The target is the UPF0215 protein AOA66_0087 of unclassified Candidatus Bathyarchaeota, or possibly one domain of it: MSLNVWREFRAVGVEDGSFSKEPQGHNAQKALFVCVLFRGKWVNDFQADMITIDGLDATEKLVSMLRRWSFDAVMLAGVSFAGFNLVDPTFVFEEFNKPVVVISRTKPNNIAVRNALRQHFEDWRIRWGIFEKLGPVWEVISMPNEPPVYVEVIGAELEWASKLIRAVSLCCRVPEPIRVARLVARGLTRRAL

Our starting binder is a 63-residue minibinder: MLSIFQKGDTIYLLFDRGDYYQLAIFKKGKPPIEKKLDEKEFEKKKEALKKNGKFFVEVSDDD

Here is the predicted structure of the unmutated complex.
């Protein structure tokens, strides 16, 4: 039997909590923003902060939380958190020199994203620039008999990222660090209500 | 399934994924505590926290 080379691997999963966009016109609302640190299949730590719905602070908040940890890769549930508060995966890679893997359950439609950004945000060019820096989208079969996940990789090769994704997708096609981050973010959001 | 309990400034996370059970304990200013549990230990700890915890919520993948 081979040693599982991923048993000691430290992956960070990133998700936001549930939120309502109403009422948007009076006060900037915030959503929970959560990082969970894994070592293999085990949760080692988590951190949480607040980000502004449709704001610009998600990258800054993520970087601040990541500085407290030693980790091997970051796994993002897409780049859009709390609406269109975007994480810039290229910036995160440049800051830490660690791979950033962006995972989506559905195929990204960047033409639709660009159009929505132009329609709703005066600063749409800043937000769209984050999407332009992403590389090609790849399909990865992470779990037998389930649909693929859609993957964009910064700072590593697809073959390596595919092996990581398959190694940490334990109960479903979604990598465990992301799945657990979502559970924590949603659970802590409900605690606050 | 994740169960979250809070007592004072301590947060308890109980993870149940069938054959994967973990308790994680977080208190501000202290290192995290992690324990791997079997099913019997998990259910016993969960019941104890339900009795004595101030706050309880459960979250599943479908929530």
């Amino acid at each position: 039997m081979s040693l599982n080379v991923w048993r000691e691997f430290r992956a960070v999963g990133v998700e936001d909590g549930s939120f309502s966009k109403e009422p948007q016109g009076h006060n900037a609302q915030k959503a929970l923003f959560v990082c969970v640190l894994f070592r293999g299949k085990w949760v080692n730590d988590f951190q949480a902060d607040m980000i502004t719905i449709d704001g610009l602070d998600a990258t800054e908040k993520l970087v601040s939380m990541l500085r407290r940890w030693s980790f091997d890769a970051v796994m993002l549930a897409g780049v859009s958190f709390a609406g269109f508060n975007l994480v810039d995966p290229t910036f995160v890679f440049e800051e830490f020199n660690k791979p950033v893997v962006v995972i989506s359950r559905t195929k990204p439609n960047n033409i639709a994203v660009r159009n929505a950004l132009r329609q709703h945000f005066e600063d749409w060019r800043i937000r769209w620039g984050i999407f332009e820096k992403l590389g090609p989208v790849w399909e990865v079969i992470s779990m037998p008999n389930e649909p693929p996940v859609y993957v964009e990789v910064i700072g590593a090769e697809l073959e390596w990222a595919s092996k990581l994704i398959r190694a940490v997708s334990l109960c479903c096609r979604v990598p465990e660090p992301i799945r657990v981050a979502r559970l924590v973010a949603r659970g802590l959001t409900r605690r606050a209500l | 399934m994740l169960s979250i309990f809070q007592k004072g400034d301590t947060i308890y996370l109980l993870f149940d994924r069938g054959d994967y059970y973990q308790l994680a304990i977080f208190k501000k200013g202290k290192p995290p505590i992690e324990k791997k549990l079997d099913e019997k230990e998990f259910e016993k700890k969960k019941e104890a926290l339900k009795k004595n915890g101030k706050f309880f919520v459960e979250v599943s993948d479908d929530d």

The site has two parts. One target segment, mostly strand, runs from Lys41 to Phe46. A largely helical stretch presents hydrophobic Val180, Leu183, Val184 and Leu188 among Arg179, Arg182, Arg186, Arg190 and Arg191. The binder meets both with its strands and loops.

Every structure and outcome here is a prediction, with no measurement behind it. All mutations are in the binder, and each mutant is compared with the parent sequence, the best design so far.

Is predicted binding worse or better with tyrosine in place of Ile11 and aspartate in place of Arg17? Far worse. Ile11 only grazes target Arg191, and Arg17 sits near the like charge of target Arg179, so aspartate looks sensible. Yet the mutant cannot be placed reliably, and the old contacts do not explain why.

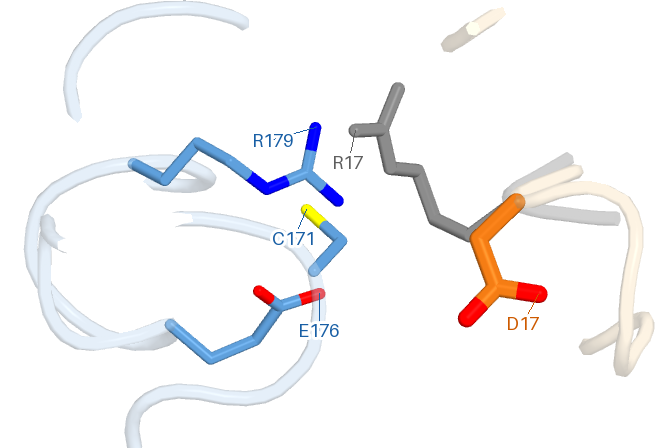
Aspartate in place of Arg17, with the old side chain gray, the new one orange, and target Cys171, Glu176 and Arg179 blue. Throughout, dashed lines are the polar contacts of just the one model drawn; the text follows the consensus of the predictions, so the two can differ.

Do valine in place of Leu2, arginine in place of Gln22, glycine in place of Glu58 and glutamate in place of Asp63 strengthen the binder's hold? No, predicted binding gets much weaker, with no dependable complex. Gln22 lies against target Trp42 and hydrogen-bonds to the backbone of target Val43. A long, charged arginine may fit poorly there, though any of the mutations could contribute.

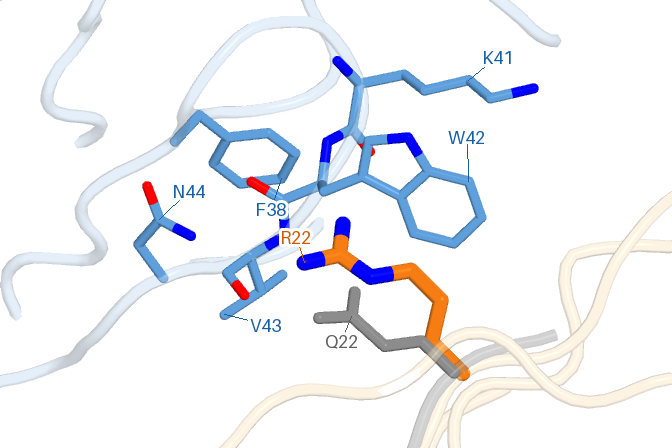
Arginine in place of Gln22, overlaid on the parent complex near target Trp42 and Val43.

What verdict would you give leucine in place of Tyr21, phenylalanine in place of Glu58, and isoleucine in place of both Val59 and Asp63? Unfavourable; computed binding falls sharply, and the docking is uncertain. In the parent sequence, Val59 rests on target Leu183 and Arg186, while Asp63 forms a salt bridge with target Arg190 that isoleucine cannot supply.

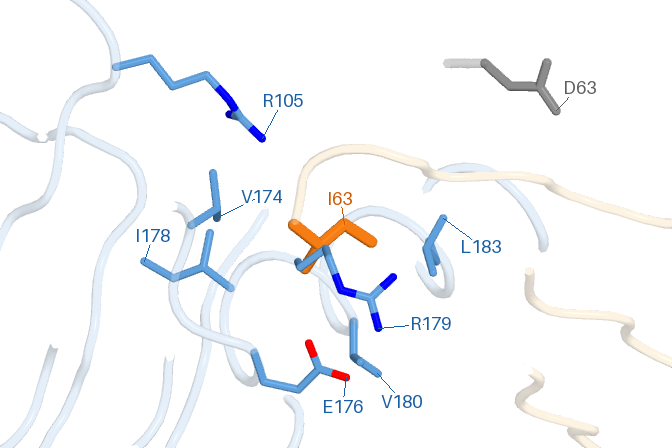
Isoleucine in place of Asp63, overlaid on the parent complex with target Arg179, Val180 and Leu183.

Do histidine in place of Leu13, glycine in place of Arg17, arginine in place of Phe55 and proline in place of Asp61 compromise binding? Yes, severely in the prediction, which finds no convincing arrangement. Leu13 normally touches target Phe46, Phe55 touches target Arg191, and Asp61 pairs with target Arg179. Making hydrophobic contacts polar while removing an acid plausibly harms both parts of the interface.

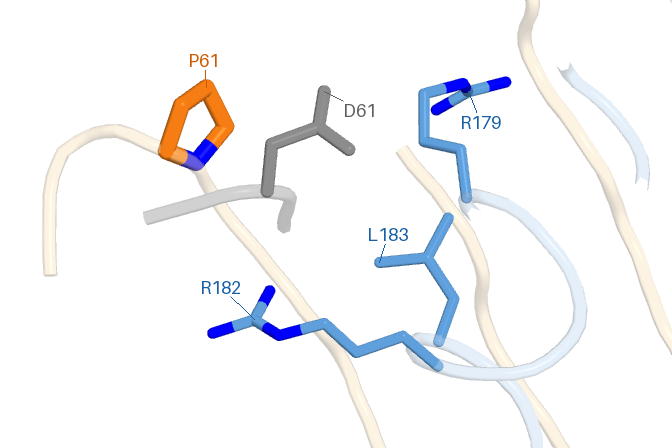
Proline in place of Asp61, overlaid on the parent complex near target Arg179, Arg182 and Leu183.

Do glutamine in place of Ile4, glutamate in place of Lys36, alanine in place of Val57 and serine in place of Asp63 help or hurt? They hurt predicted binding badly, leaving no trustworthy structure. Ile4 covers target Gly187 and Leu188, while Val57 and Asp63 meet target Arg190. Polar glutamine and the smaller replacements probably serve that surface less well.

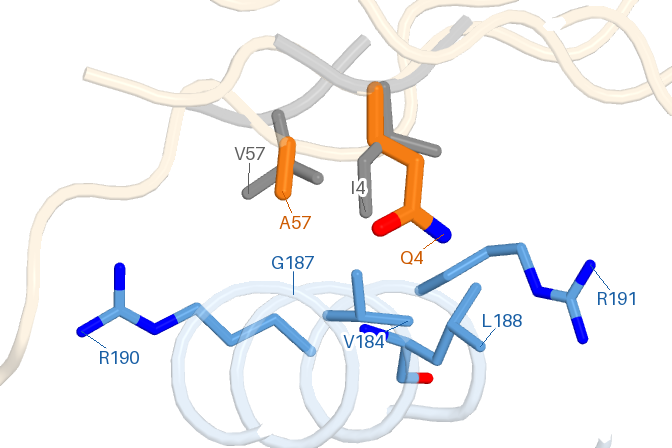
Glutamine in place of Ile4 and alanine in place of Val57, overlaid on the parent complex near target Gly187, Leu188 and Arg190.

Is the mutant with valine in place of Thr10 and leucine in place of Ala24 going to bind worse? No, it is predicted to bind far better. Leu24 reaches target Val43, where alanine makes no lasting contact, and position 10 stays off the interface. Filling a hydrophobic gap is the likely gain, although neither mutation is tested alone. Binder Arg17 also gains contact with target Glu176, while binder Phe26 leaves target Asp45 and binder Glu34 loses its hydrogen bond to target Asn44. This mutant becomes the parent sequence.

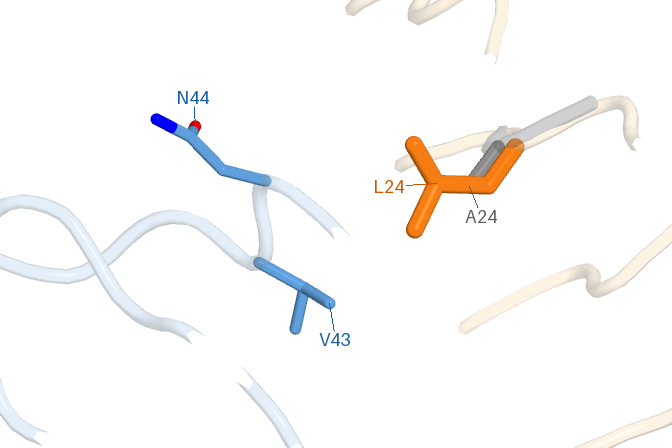
Leucine in place of Ala24, beside target Val43 and Asn44.

Is modelled binding worse or better with aspartate in place of Leu2, tyrosine in place of Phe15, and glutamine in place of both Val57 and Asp63? Much worse, with no settled placement. Between them, Leu2 and Phe15 cover target Val43, Val180, Leu183 and Val184. Burying a charge and a hydroxyl on that hydrophobic surface is probably costly.

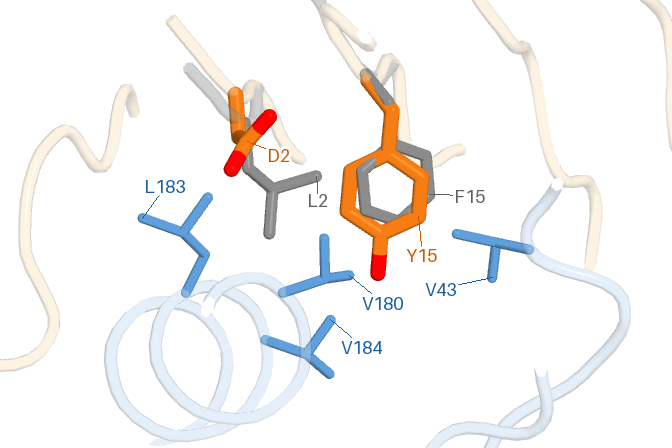
Tyrosine in place of Phe15 and aspartate in place of Leu2, overlaid on the parent complex near target Val180, Leu183 and Val184.

Do valine in place of Leu2, asparagine in place of Gln6, and isoleucine in place of both Arg17 and Lys36 tighten the grip? No, computed binding gets far weaker. The shorter Val2 keeps target Leu183 but loses target Val184, and Asn6 touches target Arg191 without the old hydrogen bond. Ile17 gives up arginine's salt bridge to target Glu176 and its hydrogen bond to the backbone of target Lys41. These losses may add up.

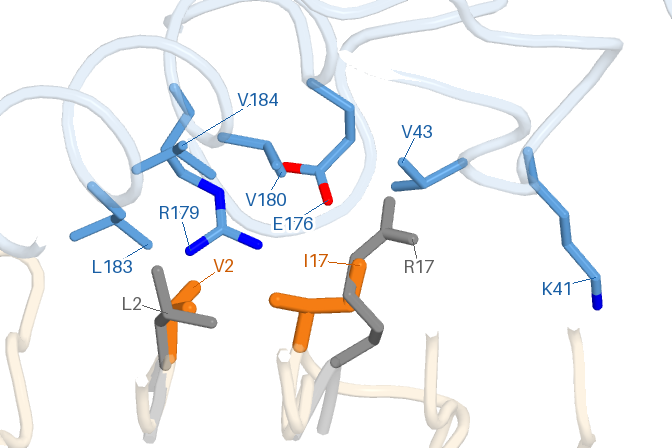
Isoleucine in place of Arg17 and valine in place of Leu2, with target Glu176, Arg179, Leu183 and Val184.

How would you judge isoleucine in place of Leu13 and methionine in place of Phe26? Unfavourable; predicted binding drops steeply. Both positions still touch target Phe46, but binder Leu24 loses target Val43, even as binder Val57 gains target Gly187. Side-chain shape seems to matter here, beyond being hydrophobic.

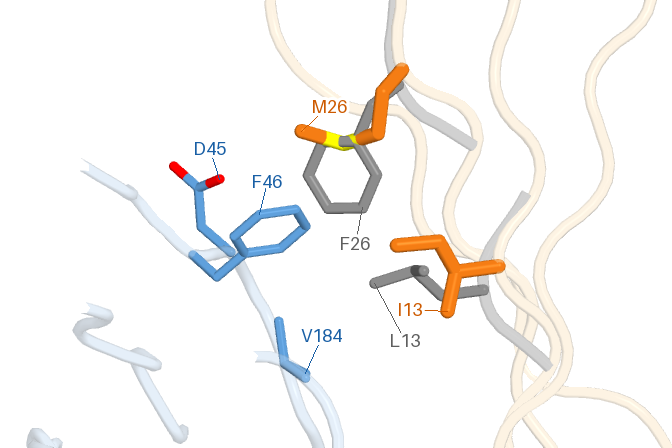
Methionine in place of Phe26 and isoleucine in place of Leu13, with target Asp45, Phe46 and Val184.

Do leucine in place of Ile4, glycine in place of Arg17, aspartate in place of Gln22 and phenylalanine in place of Leu24 compromise binding? Yes, the predicted loss is large, and no reliable complex emerges. Gln22 and Leu24 both meet target Val43. Aspartate may be too short for glutamine's hydrogen bond, and phenylalanine too bulky for leucine's space.

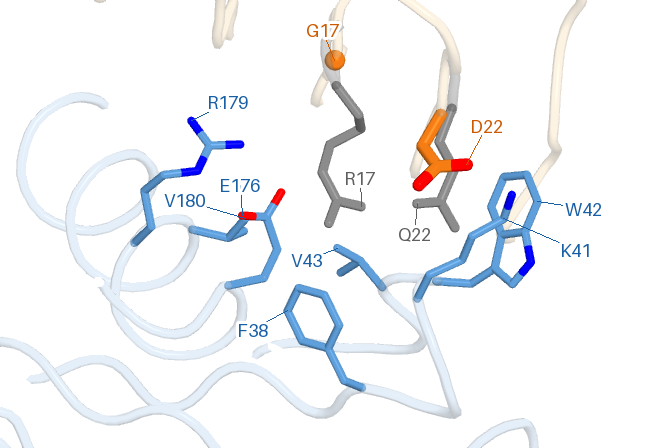
Glycine in place of Arg17 and aspartate in place of Gln22, overlaid on the parent complex near target Trp42, Val43 and Glu176.

Do threonine in place of Val10, histidine in place of Arg17, tyrosine in place of Leu24 and asparagine in place of Ser60 help or hurt? They hurt modelled binding greatly. Tyr24 keeps target Val43 and even hydrogen-bonds to its backbone, but His17 loses the salt bridge to target Glu176. Positions 10 and 60 contribute little direct contact before or after, so the cause remains unclear.

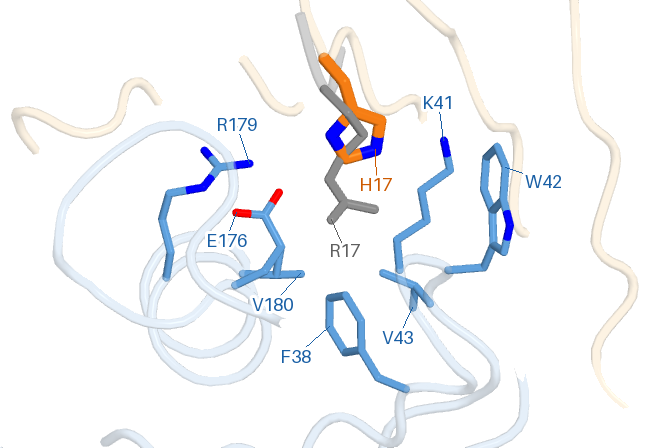
Histidine in place of Arg17, with target Lys41, Glu176 and Arg179.

Will the mutant with phenylalanine in place of Leu2, tyrosine in place of Arg17, asparagine in place of Leu24 and glutamate in place of Asp61 bind worse? Yes, far worse by prediction, with its position unresolved. Asparagine probably suits target Val43 less well than leucine does, and a ring at position 2 may crowd target Leu183 and Val184.

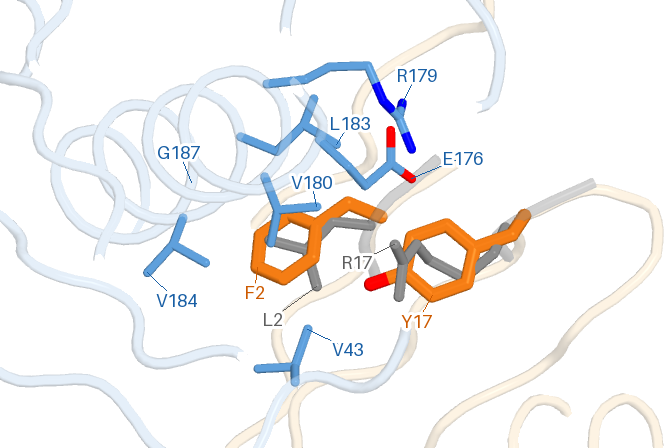
Tyrosine in place of Arg17 and phenylalanine in place of Leu2, overlaid on the parent complex near target Val180, Leu183 and Val184.

Is expected binding worse or better with valine in place of Leu2, glutamate in place of Val57, and glutamine in place of both Glu58 and Asp61? Far worse, and there is no credible structure to inspect. Plausible costs include a shorter reach toward target Val184 and the loss of Asp61's salt bridge to target Arg179.

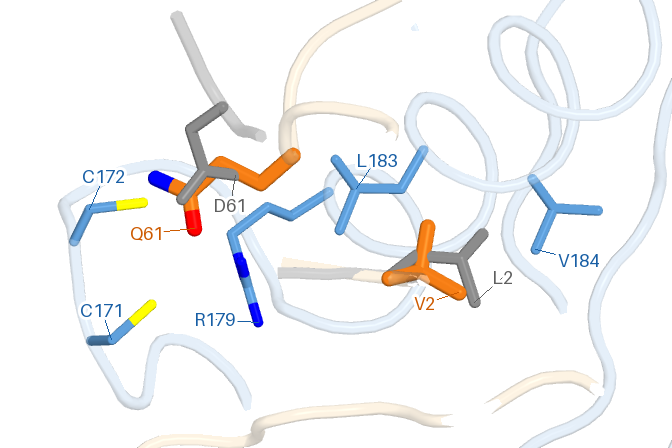
Glutamine in place of Asp61 and valine in place of Leu2, overlaid on the parent complex near target Arg179, Leu183 and Val184.

Do tryptophan in place of Leu13, isoleucine in place of Tyr20, glutamine in place of Asp61 and lysine in place of Asp63 strengthen the hold? No, predicted binding weakens greatly. Trp13 extends beyond target Phe46 to target Val184 and Leu188, but Ile20 loses the hydrogen bond to the backbone of target Lys41. The tail's salt bridges to target Arg179 and Arg190 also vanish, so the extra contact apparently cannot compensate.

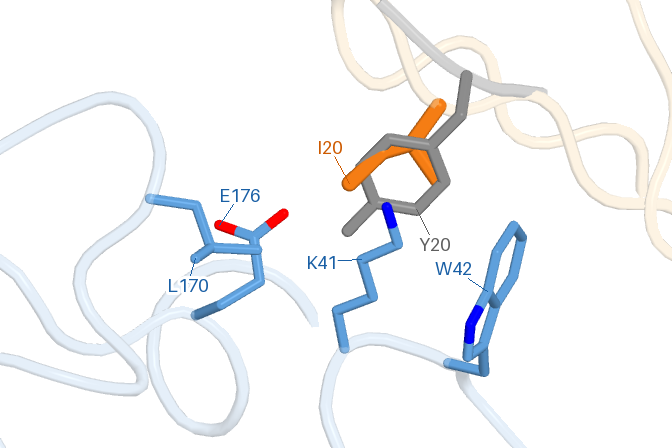
Isoleucine in place of Tyr20, with target Lys41 and Trp42.

What is your verdict on phenylalanine in place of Gln22, serine in place of Pro32, glycine in place of Asp61 and proline in place of Asp63? Unfavourable; computed binding plunges, without a clear docking. Phenylalanine cannot reproduce glutamine's side-chain hydrogen bonding, serine removes the ring resting on target Asp45, and the tail again lacks the acids that pair with target arginines.

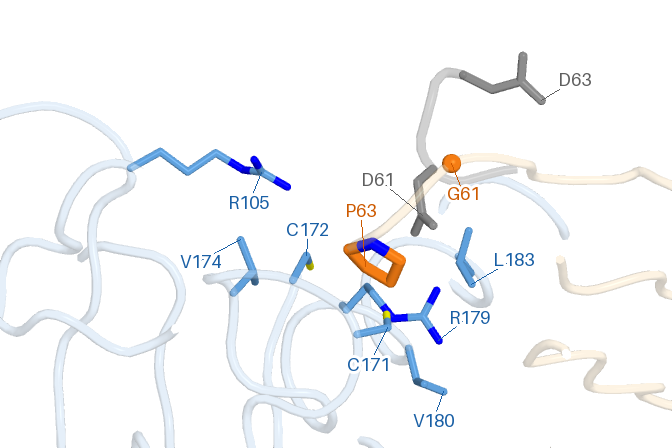
Proline in place of Asp63 and glycine in place of Asp61, overlaid on the parent complex with target Arg179, Val180 and Leu183.

Do asparagine in place of Tyr20 and methionine in place of Glu58 compromise binding? Yes, predicted binding is plainly lower, though less drastically. Asn20 keeps target Trp42 but loses target Lys41, hydrogen bond included, perhaps for lack of reach. Met58 merely brushes target Arg190, where Glu58 has a backbone hydrogen bond.

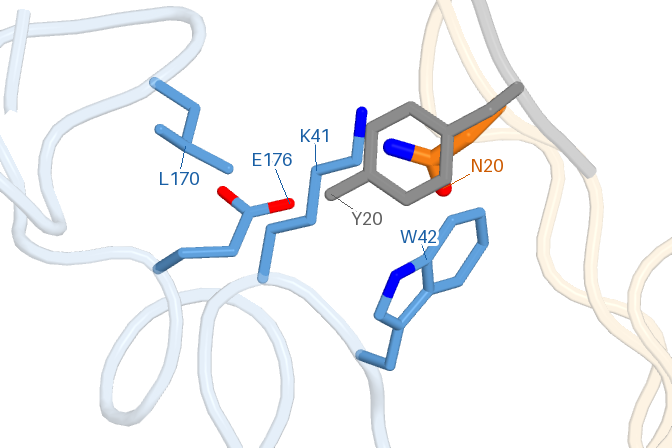
Asparagine in place of Tyr20, with target Lys41 and Trp42.

Do leucine in place of Ile11, phenylalanine in place of Arg17, proline in place of Lys36 and asparagine in place of Ser60 help or hurt? They help predicted binding. Leu11 now reaches target Phe46. Phe17 trades arginine's polar bonds for hydrophobic contact with target Val180, removing a like charge near target Arg179. Pro36 keeps target Trp42, Asn60 stays marginal, and binder Glu34 settles against target Asn44. Better hydrophobic coverage may explain the gain, but no mutation is isolated. All four enter the parent sequence.

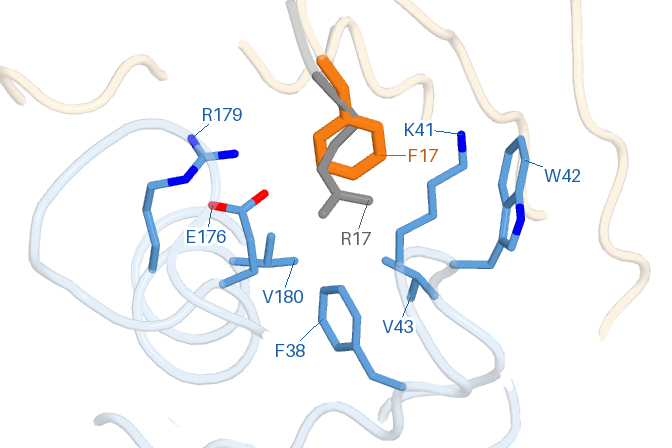
Phenylalanine in place of Arg17, with target Glu176, Arg179 and Val180.

Will the mutant with methionine in place of Gln6, arginine in place of Glu34, and isoleucine in place of both Pro36 and Val57 bind worse? No, it is predicted to bind about equally. Met6 touches target Arg191 without a hydrogen bond, Arg34 bonds to the backbone of target Asn44, and the isoleucines keep target Trp42 and Arg190. Retaining these partners may be enough, although Ile57 loses target Gly187 and binder Tyr20 loses its hydrogen bond. The parent sequence stays.

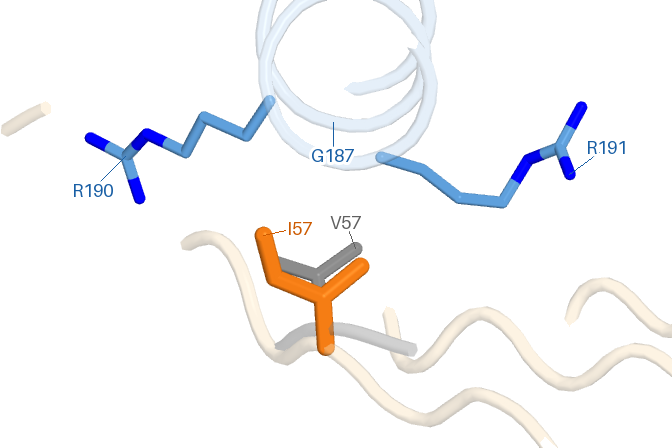
Isoleucine in place of Val57, with target Gly187, Arg190 and Arg191.

The best design, predicted to bind far better than the start, carries Val10, Leu11, Phe17, Leu24, Pro36 and Asn60: MLSIFQKGDVLYLLFDFGDYYQLLIFKKGKPPIEKPLDEKEFEKKKEALKKNGKFFVEVNDDD

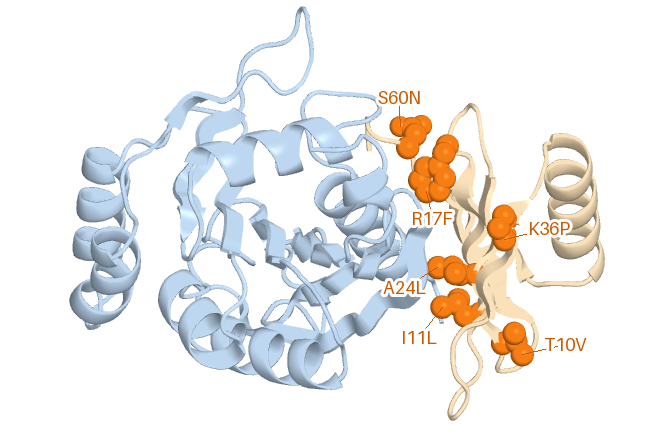
The final complex, with the target pale blue, the binder pale orange and side chains that differ from the start as orange spheres.

So what does this target want? The predictions favour closely fitted hydrophobic side chains: binder Leu2, Ile4, Phe15 and Phe17 over the target helix, Leu24 against target Val43, and Leu11, Leu13 and Phe26 around target Phe46. At the edges, they favour binder Tyr20 and Gln22 hydrogen-bonding to the target backbone, and binder Asp61 and Asp63 pairing with target Arg179 and Arg190. Binder positions 6, 34 and 36 appear more tolerant.

Because the mutations come in groups, each preference is an inference. Taken together, the predictions argue against putting charge into the hydrophobic centre, shortening binder Leu2, removing the tail's aspartates, or assuming that one hydrophobic shape can stand in for another.